Side-chain substitutions in a nanobody directed at a bacterial Trm112 family protein

The target, a Trm112 family protein: MGNVNLDKDLLAILCCPETKQAVHLADEPLIERLNDQVARGELRNKAGQPVKEKLDGGLIRADRKILYPVRDDIPVMLIDEGIPLEPYL

The starting nanobody, numbered sequentially along its chain: QVQLQESGGGLVQPGGSLRLSCAASGFTSSIIAMRWYRQAPGEEREFVAFIYIRSGRTNYADSVKGRFTISRDNGKNTLYLQMNSLKPEDTAVYFCVAALLYERSSWGQGTQVTVSS

Backbone model:
Amino acid sequence: MGNVNLDKDLLAILCCPETKQAVHLADEPLIERLNDQVARGELRNKAGQPVKEKLDGGLIRADRKILYPVRDDIPVMLIDEGIPLEPYL
Amino acid sequence: QVQLQESGGGLVQPGGSLRLSCAASGFTSSIIAMRWYRQAPGEEREFVAFIYIRSGRTNYADSVKGRFTISRDNGKNTLYLQMNSLKPEDTAVYFCVAALLYERSSWGQGTQVTVSS
Repeated sequence: MGNVNLDKDLLAILCCPETKQAVHLADEPLIERLNDQVARGELRNKAGQPVKEKLDGGLIRADRKILYPVRDDIPVMLIDEGIPLEPYL
Repeated sequence: QVQLQESGGGLVQPGGSLRLSCAASGFTSSIIAMRWYRQAPGEEREFVAFIYIRSGRTNYADSVKGRFTISRDNGKNTLYLQMNSLKPEDTAVYFCVAALLYERSSWGQGTQVTVSS
């Protein structure tokens, strides 16, 4: 169980802004692994920038290659702020 | 583009009340949620409250639960924050924030709230 509570109607219309694939709430163990990387200063977004703030949750793309952060129950659906998952899985 | 204009801030004694307003204009159809944040001098900004536009569901920071109420005008793009039982710790600049679908959030200029005897 995560700390994220998104409206179901919002989830139903969200998609990856780059590929239009569906997105789904990421499970808590994945978010914890990513937050370990945030704490170590090692998590990078697609723009190559360090992710400095702990993730409250995330929306994982259907192909499981990209995660979009959720902060304060609001999804961050910006291409450059997506987190490529391969380096961390 | 969305423009946000806050109003209703001011000086108030402890235990008093204020109501903040935030008027949204422009291309408001992309707004998915409205929020209030606050920032005291020398501190990072702090979440206060949000409301989802479609469902009306709200959430509050623990520090303001029971004292603050977020609401919006039915059929209009005006957001309110009713602040009761104000404390000196509530002193801050309060920002209205619109969360947009696939765009960065829009922020207002802020309105000062000062709680002092």

All structures and binding changes described here are computed predictions for each variant, not measurements.

Step 1. Introduced into the starting design, E103Q produces essentially no change in predicted binding. This CDR3 residue only grazes target L78, whether as glutamate or glutamine, so its charge seems to matter little. Binder A99 loses its packing against target I74 without evident cost. The starting design is kept.

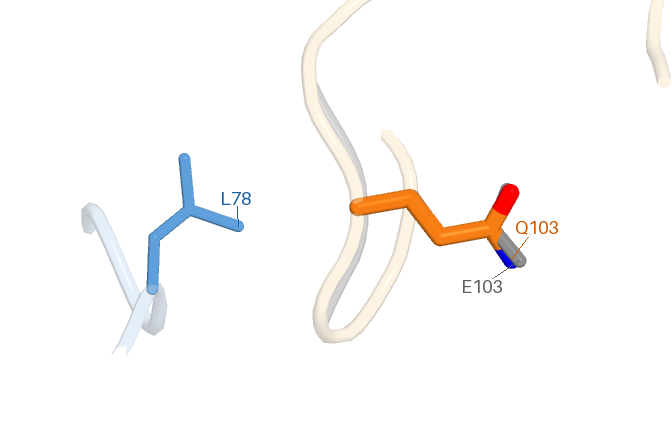
E103Q beside target L78, with the old side chain in gray, the new one in orange and the target's residues in blue. Dashes in these pictures mark polar contacts in a single prediction; some don't hold up in repeat predictions, and the text doesn't count them.

Step 2. With Y52E/R54Q in place, the binder is predicted to underperform the starting design. In CDR2, Y52 lies against target L6 and D7 and hydrogen-bonds to the D73 backbone, while R54 just reaches D9. The variant cannot be placed reliably on the target. Adding a negative charge and removing a positive one near these aspartates may be unfavorable, though neither substitution is tested alone. Both are dropped.

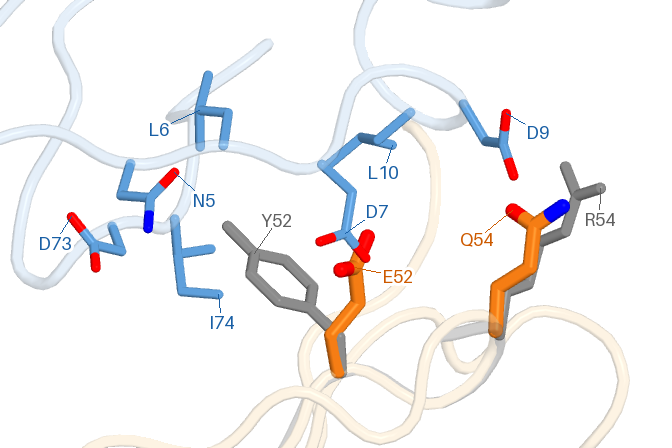
Y52E/R54Q laid onto the earlier design's pose, with target N5, L6, D7, D9, L10, D73 and I74.

Step 3. Grafting R57Y onto the starting design loosens its predicted grip. R57, in CDR2, packs against target N5, hydrogen-bonds to its backbone and forms a salt bridge with D7. The variant has no dependable pose, plausibly because tyrosine offers neither the charge nor the flexible reach of arginine. R57 stays.

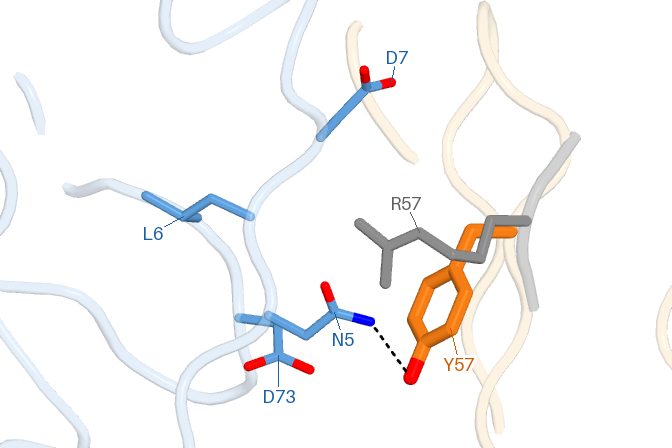
R57Y with target N5, L6, D7 and D73.

Step 4. The CDR1 substitution R35M weakens predicted binding. R35 rests against target I74, a contact that methionine might seem able to supply, yet no convincing complex emerges. This suggests that the polar, positively charged end of arginine matters beside the target loop bearing D72. The substitution is discarded.

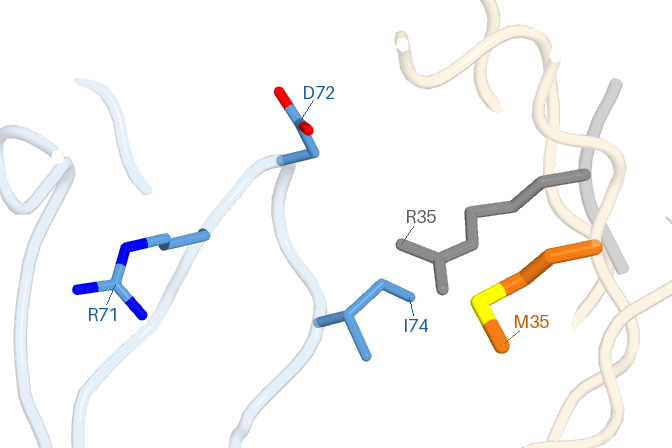
R35M with target R71, D72 and I74.

Step 5. When L101K/E103G is applied, binding is expected to weaken. Both CDR3 residues make only glancing contact, L101 with target I13 and L14, and E103 with L78. Such light contacts do not explain the loss, and the variant's pose is uncertain. Lysine may suit these nonpolar neighbors poorly, or glycine may make the loop too flexible. Neither is retained.

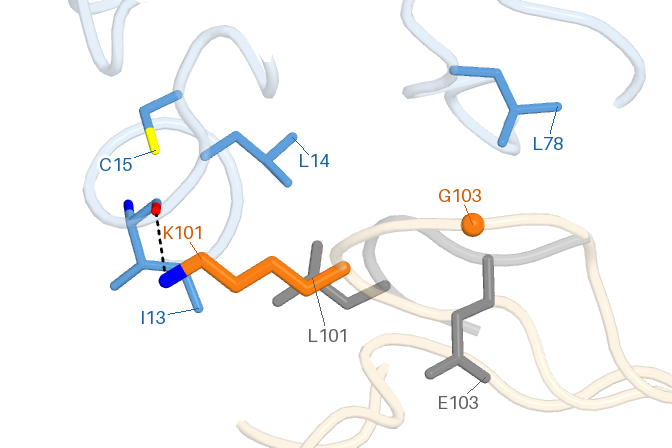
L101K/E103G with target I13, L14, C15 and L78.

Step 6. Introduced into the starting design, I32W/R104L produces a loss in predicted binding. I32, in CDR1, sits against target L10 and P75, while R104, in CDR3, lies along L78 and pairs with E81. The variant finds no reliable pose. Leucine cannot form that salt bridge, and tryptophan may be too large for its site, but the effects cannot be separated. The starting design stands.

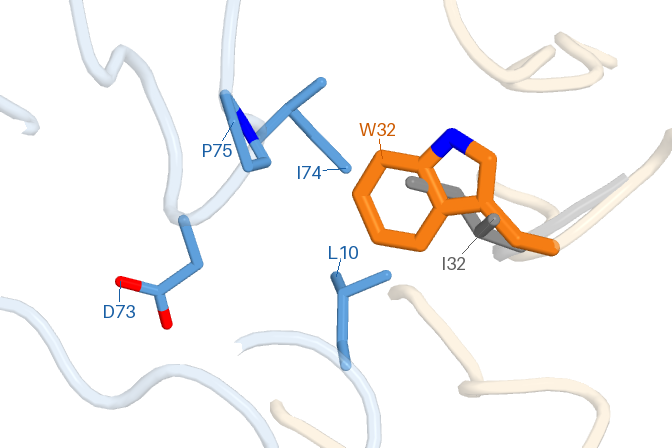
I32W with target L10, D73, I74 and P75.

Step 7. With I32F/A99Y in place, the binder is predicted to outbind the starting design by a wide margin. F32 keeps the contacts with target L10 and P75 and adds I74, which Y99 in CDR3 also meets, as alanine did. Binder F50 gains packing against I74 too. Binder R35 trades its I74 contact for a hydrogen bond to the target's D72 backbone, and framework Y37 loses its bond to D72. Aromatic rings probably enclose this hydrophobic patch more fully, although the credit belongs to the pair. This becomes the best design so far.

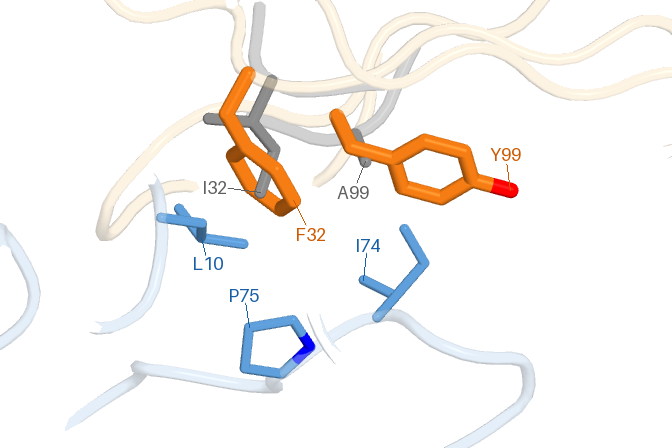
I32F/A99Y with target L10, I74 and P75.

Step 8. Grafting R54Y onto the best design so far improves its predicted grip. Where arginine only brushed target D9, tyrosine lies against D9, L10 and I13, all helical residues. The backbone of neighboring binder S55 also gains a hydrogen bond to target D7. A broad ring covering the helix seems more useful here than a loosely engaged positive charge. Y54 is carried forward.

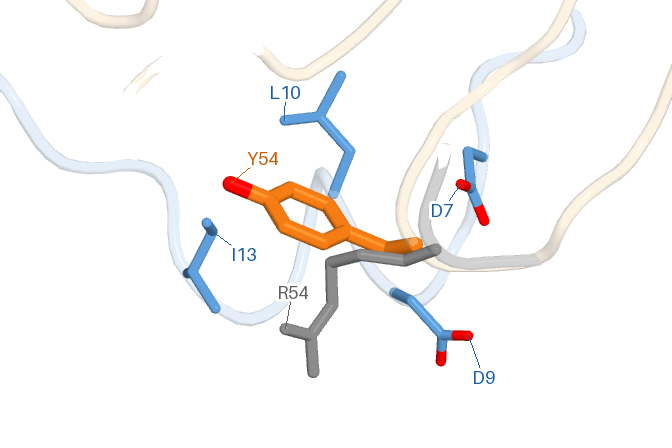
R54Y with target D7, D9, L10 and I13.

Step 9. The paired substitution Y52H/R104S greatly weakens predicted binding. H52 still touches target D7 but lacks tyrosine's packing against L6 and its hydrogen bond to the D73 backbone. S104 scarcely reaches target L78 and has no salt bridge to E81. Both side chains appear too short to do their predecessors' work, and either could account for the loss. The step 8 design is kept.

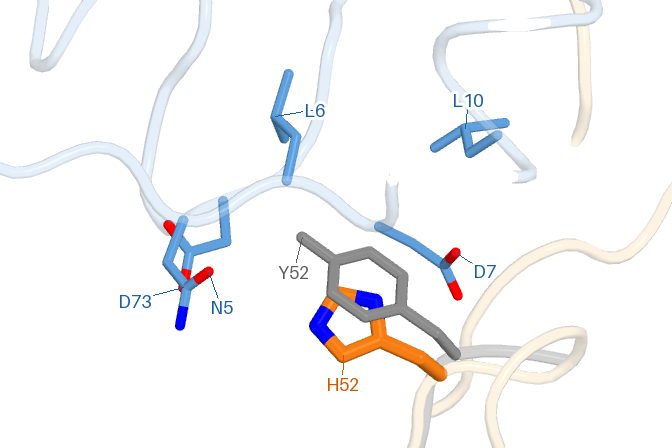
Y52H with target N5, L6, D7, L10 and D73.

Step 10. When R35E/Y102H is applied, binding is expected to weaken sharply. R35 hydrogen-bonds to the target's D72 backbone, while Y102, in CDR3, spreads over L14, C15, P17 and M77 and hydrogen-bonds to the C15 backbone. No trustworthy pose remains. Glutamate would bring negative charge near D72, and histidine would cover less of the nonpolar surface, so both may contribute. Neither is adopted.

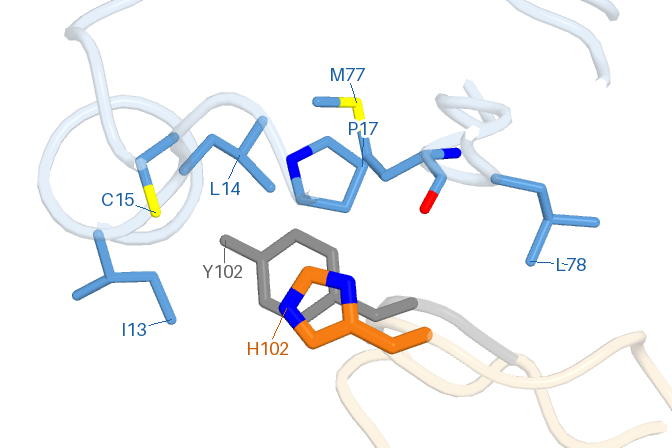
Y102H with target I13, L14, C15, P17, M77 and L78.

Step 11. Introduced into the best design so far, R57G/Y102I produces a large loss in predicted binding. Glycine removes the side chain that packs and hydrogen-bonds against target N5. Isoleucine is hydrophobic but lacks both the ring and the hydroxyl that tyrosine presents to the target loop around C15. The variant's placement is uncertain, and the loss cannot be assigned to one position. R57 and Y102 remain.

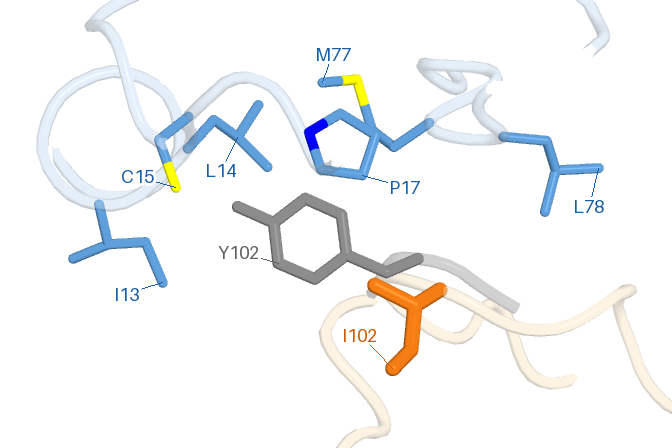
Y102I with target I13, L14, C15, P17, M77 and L78.

Step 12. With Y52R/E103Q in place, the binder is predicted to outbind the best design so far. R52 gives up tyrosine's contacts with target L6 and the D73 backbone, but stays against D7, hydrogen-bonds to the N5 backbone and forms a salt bridge with D73. Binder R57 regains a salt bridge with target D7, and binder R35 now packs against D72. Q103 still only skims target L78. Since E103Q alone was neutral in step 1, the gain probably comes from arginine complementing this acidic surface. Both substitutions are carried forward.

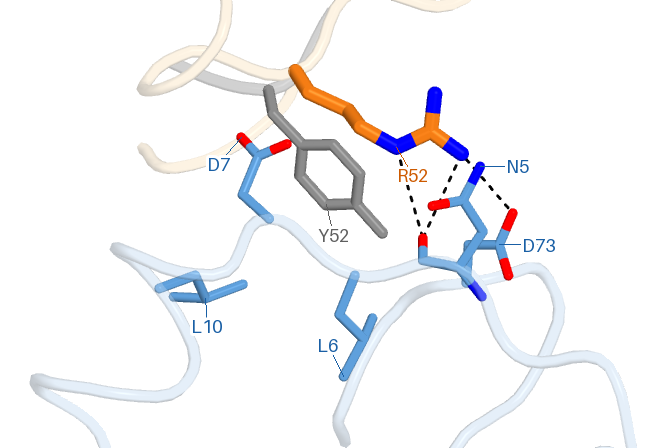
Y52R with target N5, L6, D7, L10 and D73.

Step 13. Grafting R52Y/Y99R onto the best design so far greatly loosens its predicted grip. The restored Y52 meets target D7, L10 and the D73 backbone, but the salt bridge to D73 is gone. R99 still touches target I74. Binder R35 exchanges its packing and backbone bond at target D72 for a salt bridge there and contact with I74, while binder Y54 slips off target D9. Tyrosine at 52 served adequately in steps 7 and 8, so a charge at 99 beside hydrophobic I74 may add to the loss. The step 12 design stands.

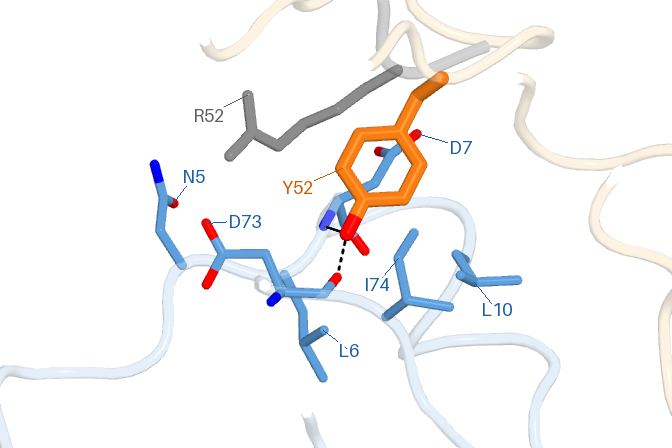
R52Y with target N5, L6, D7, L10, D73 and I74.

Step 14. The CDR2 substitution S55F greatly weakens predicted binding. Serine hydrogen-bonds to target D7 through both its backbone and its side chain, whereas phenylalanine loses these bonds and leans on D9. The disturbance spreads, with binder F50 and R52 losing their contacts with target D73, and binder R35 its packing against D72. The site appears to need a small polar group fitted closely to D7. S55 stays.

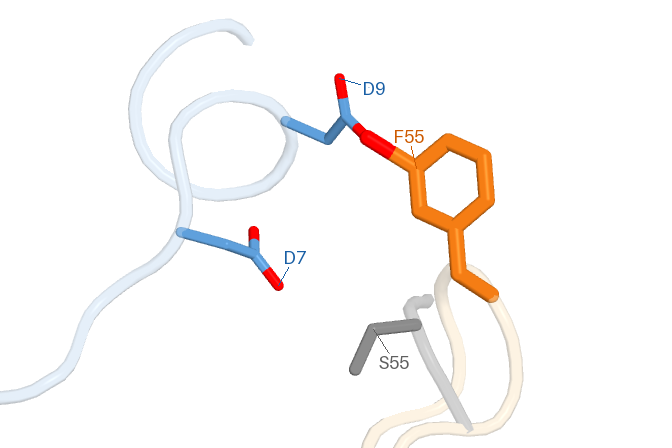
S55F with target D7 and D9.

Step 15. When I53A/S55N is applied, binding is expected to weaken markedly. In CDR2, I53 only brushes target D7, and alanine makes no steady contact. N55 still hydrogen-bonds to D7, but its backbone no longer does. Binder R52 loses its hold on target N5 and D7, and binder F50 its packing against D73. The larger asparagine may displace the loop, or I53 may have supported its shape. Both substitutions are dropped.

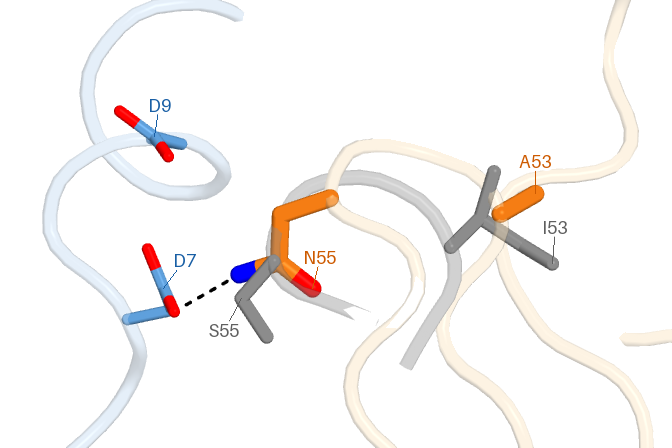
I53A/S55N with target D7 and D9.

Step 16. Introduced into the best design so far, Y99F/L101N produces a large loss in predicted binding. Y99 sits against target I74, and L101 now packs against I13. The variant yields no credible pose. Asparagine is a poor partner for a hydrophobic helix residue, while phenylalanine removes only a hydroxyl, so L101N is the likelier cause, though this is not isolated. Neither is kept.

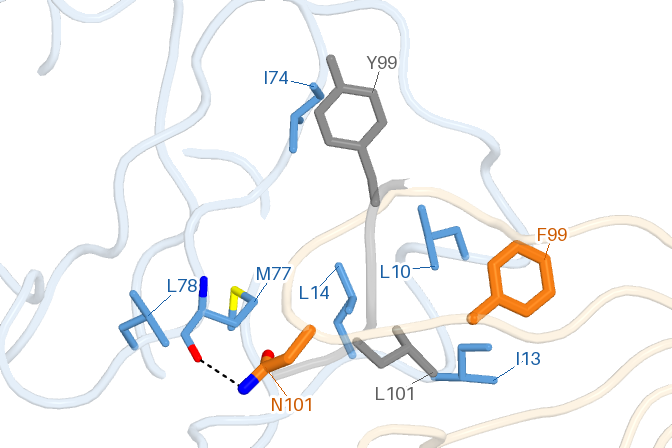
Y99F/L101N with target L10, I13, L14, I74, M77 and L78.

The best design overall is that of step 12, carrying I32F/Y52R/R54Y/A99Y/E103Q. It is predicted to bind far better than the starting design, with a confidently modelled interface.

Its sequence: QVQLQESGGGLVQPGGSLRLSCAASGFTSSIFAMRWYRQAPGEEREFVAFIRIYSGRTNYADSVKGRFTISRDNGKNTLYLQMNSLKPEDTAVYFCVAYLLYQRSSWGQGTQVTVSS

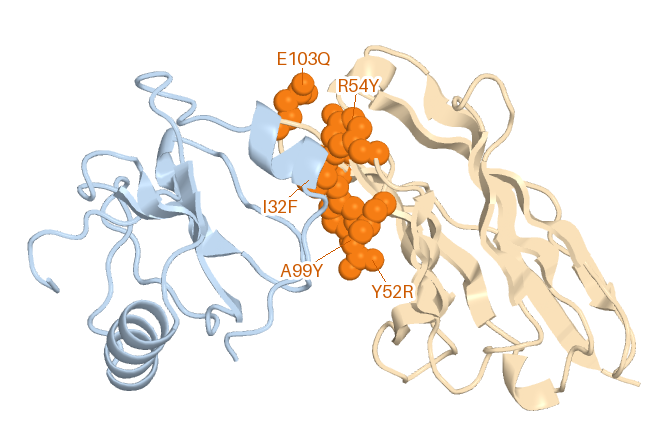
The final complex, with the target in pale blue, the binder in pale orange and the side chains that differ from the start as orange spheres.

Against this target, the predictions favor aromatic cover of the hydrophobic surfaces. Binder F32, F50 and Y99 gather around target I74, with F32 also reaching L10 and P75. Binder Y54 covers the helix at target D9, L10 and I13, and L101 adds nonpolar contact with I13. Binder Y102 spans target L14, C15, P17 and M77, with a hydrogen bond to the C15 backbone.

At the polar and acidic sites, the predictions favor arginine: binder R35 at target D72, R52 at N5 and D73, R57 at N5 and D7, and R104 at L78 and E81. Binder position 55 is best left as a small serine bonded to target D7, while position 103 accepts either glutamate or glutamine.

The clearest things to avoid, each predicted to weaken binding alone, are methionine at binder position 35, phenylalanine at 55 and tyrosine at 57. Paired substitutions argue more tentatively against acidic residues at 35 or 52, tryptophan at 32, arginine at 99, polar residues at 101, and shorter side chains at 52, 102 or 104. Added bulk is favored where a ring can lie on nonpolar target surface, and disfavored where it displaces a fitted hydrogen bond or salt bridge without supplying a replacement.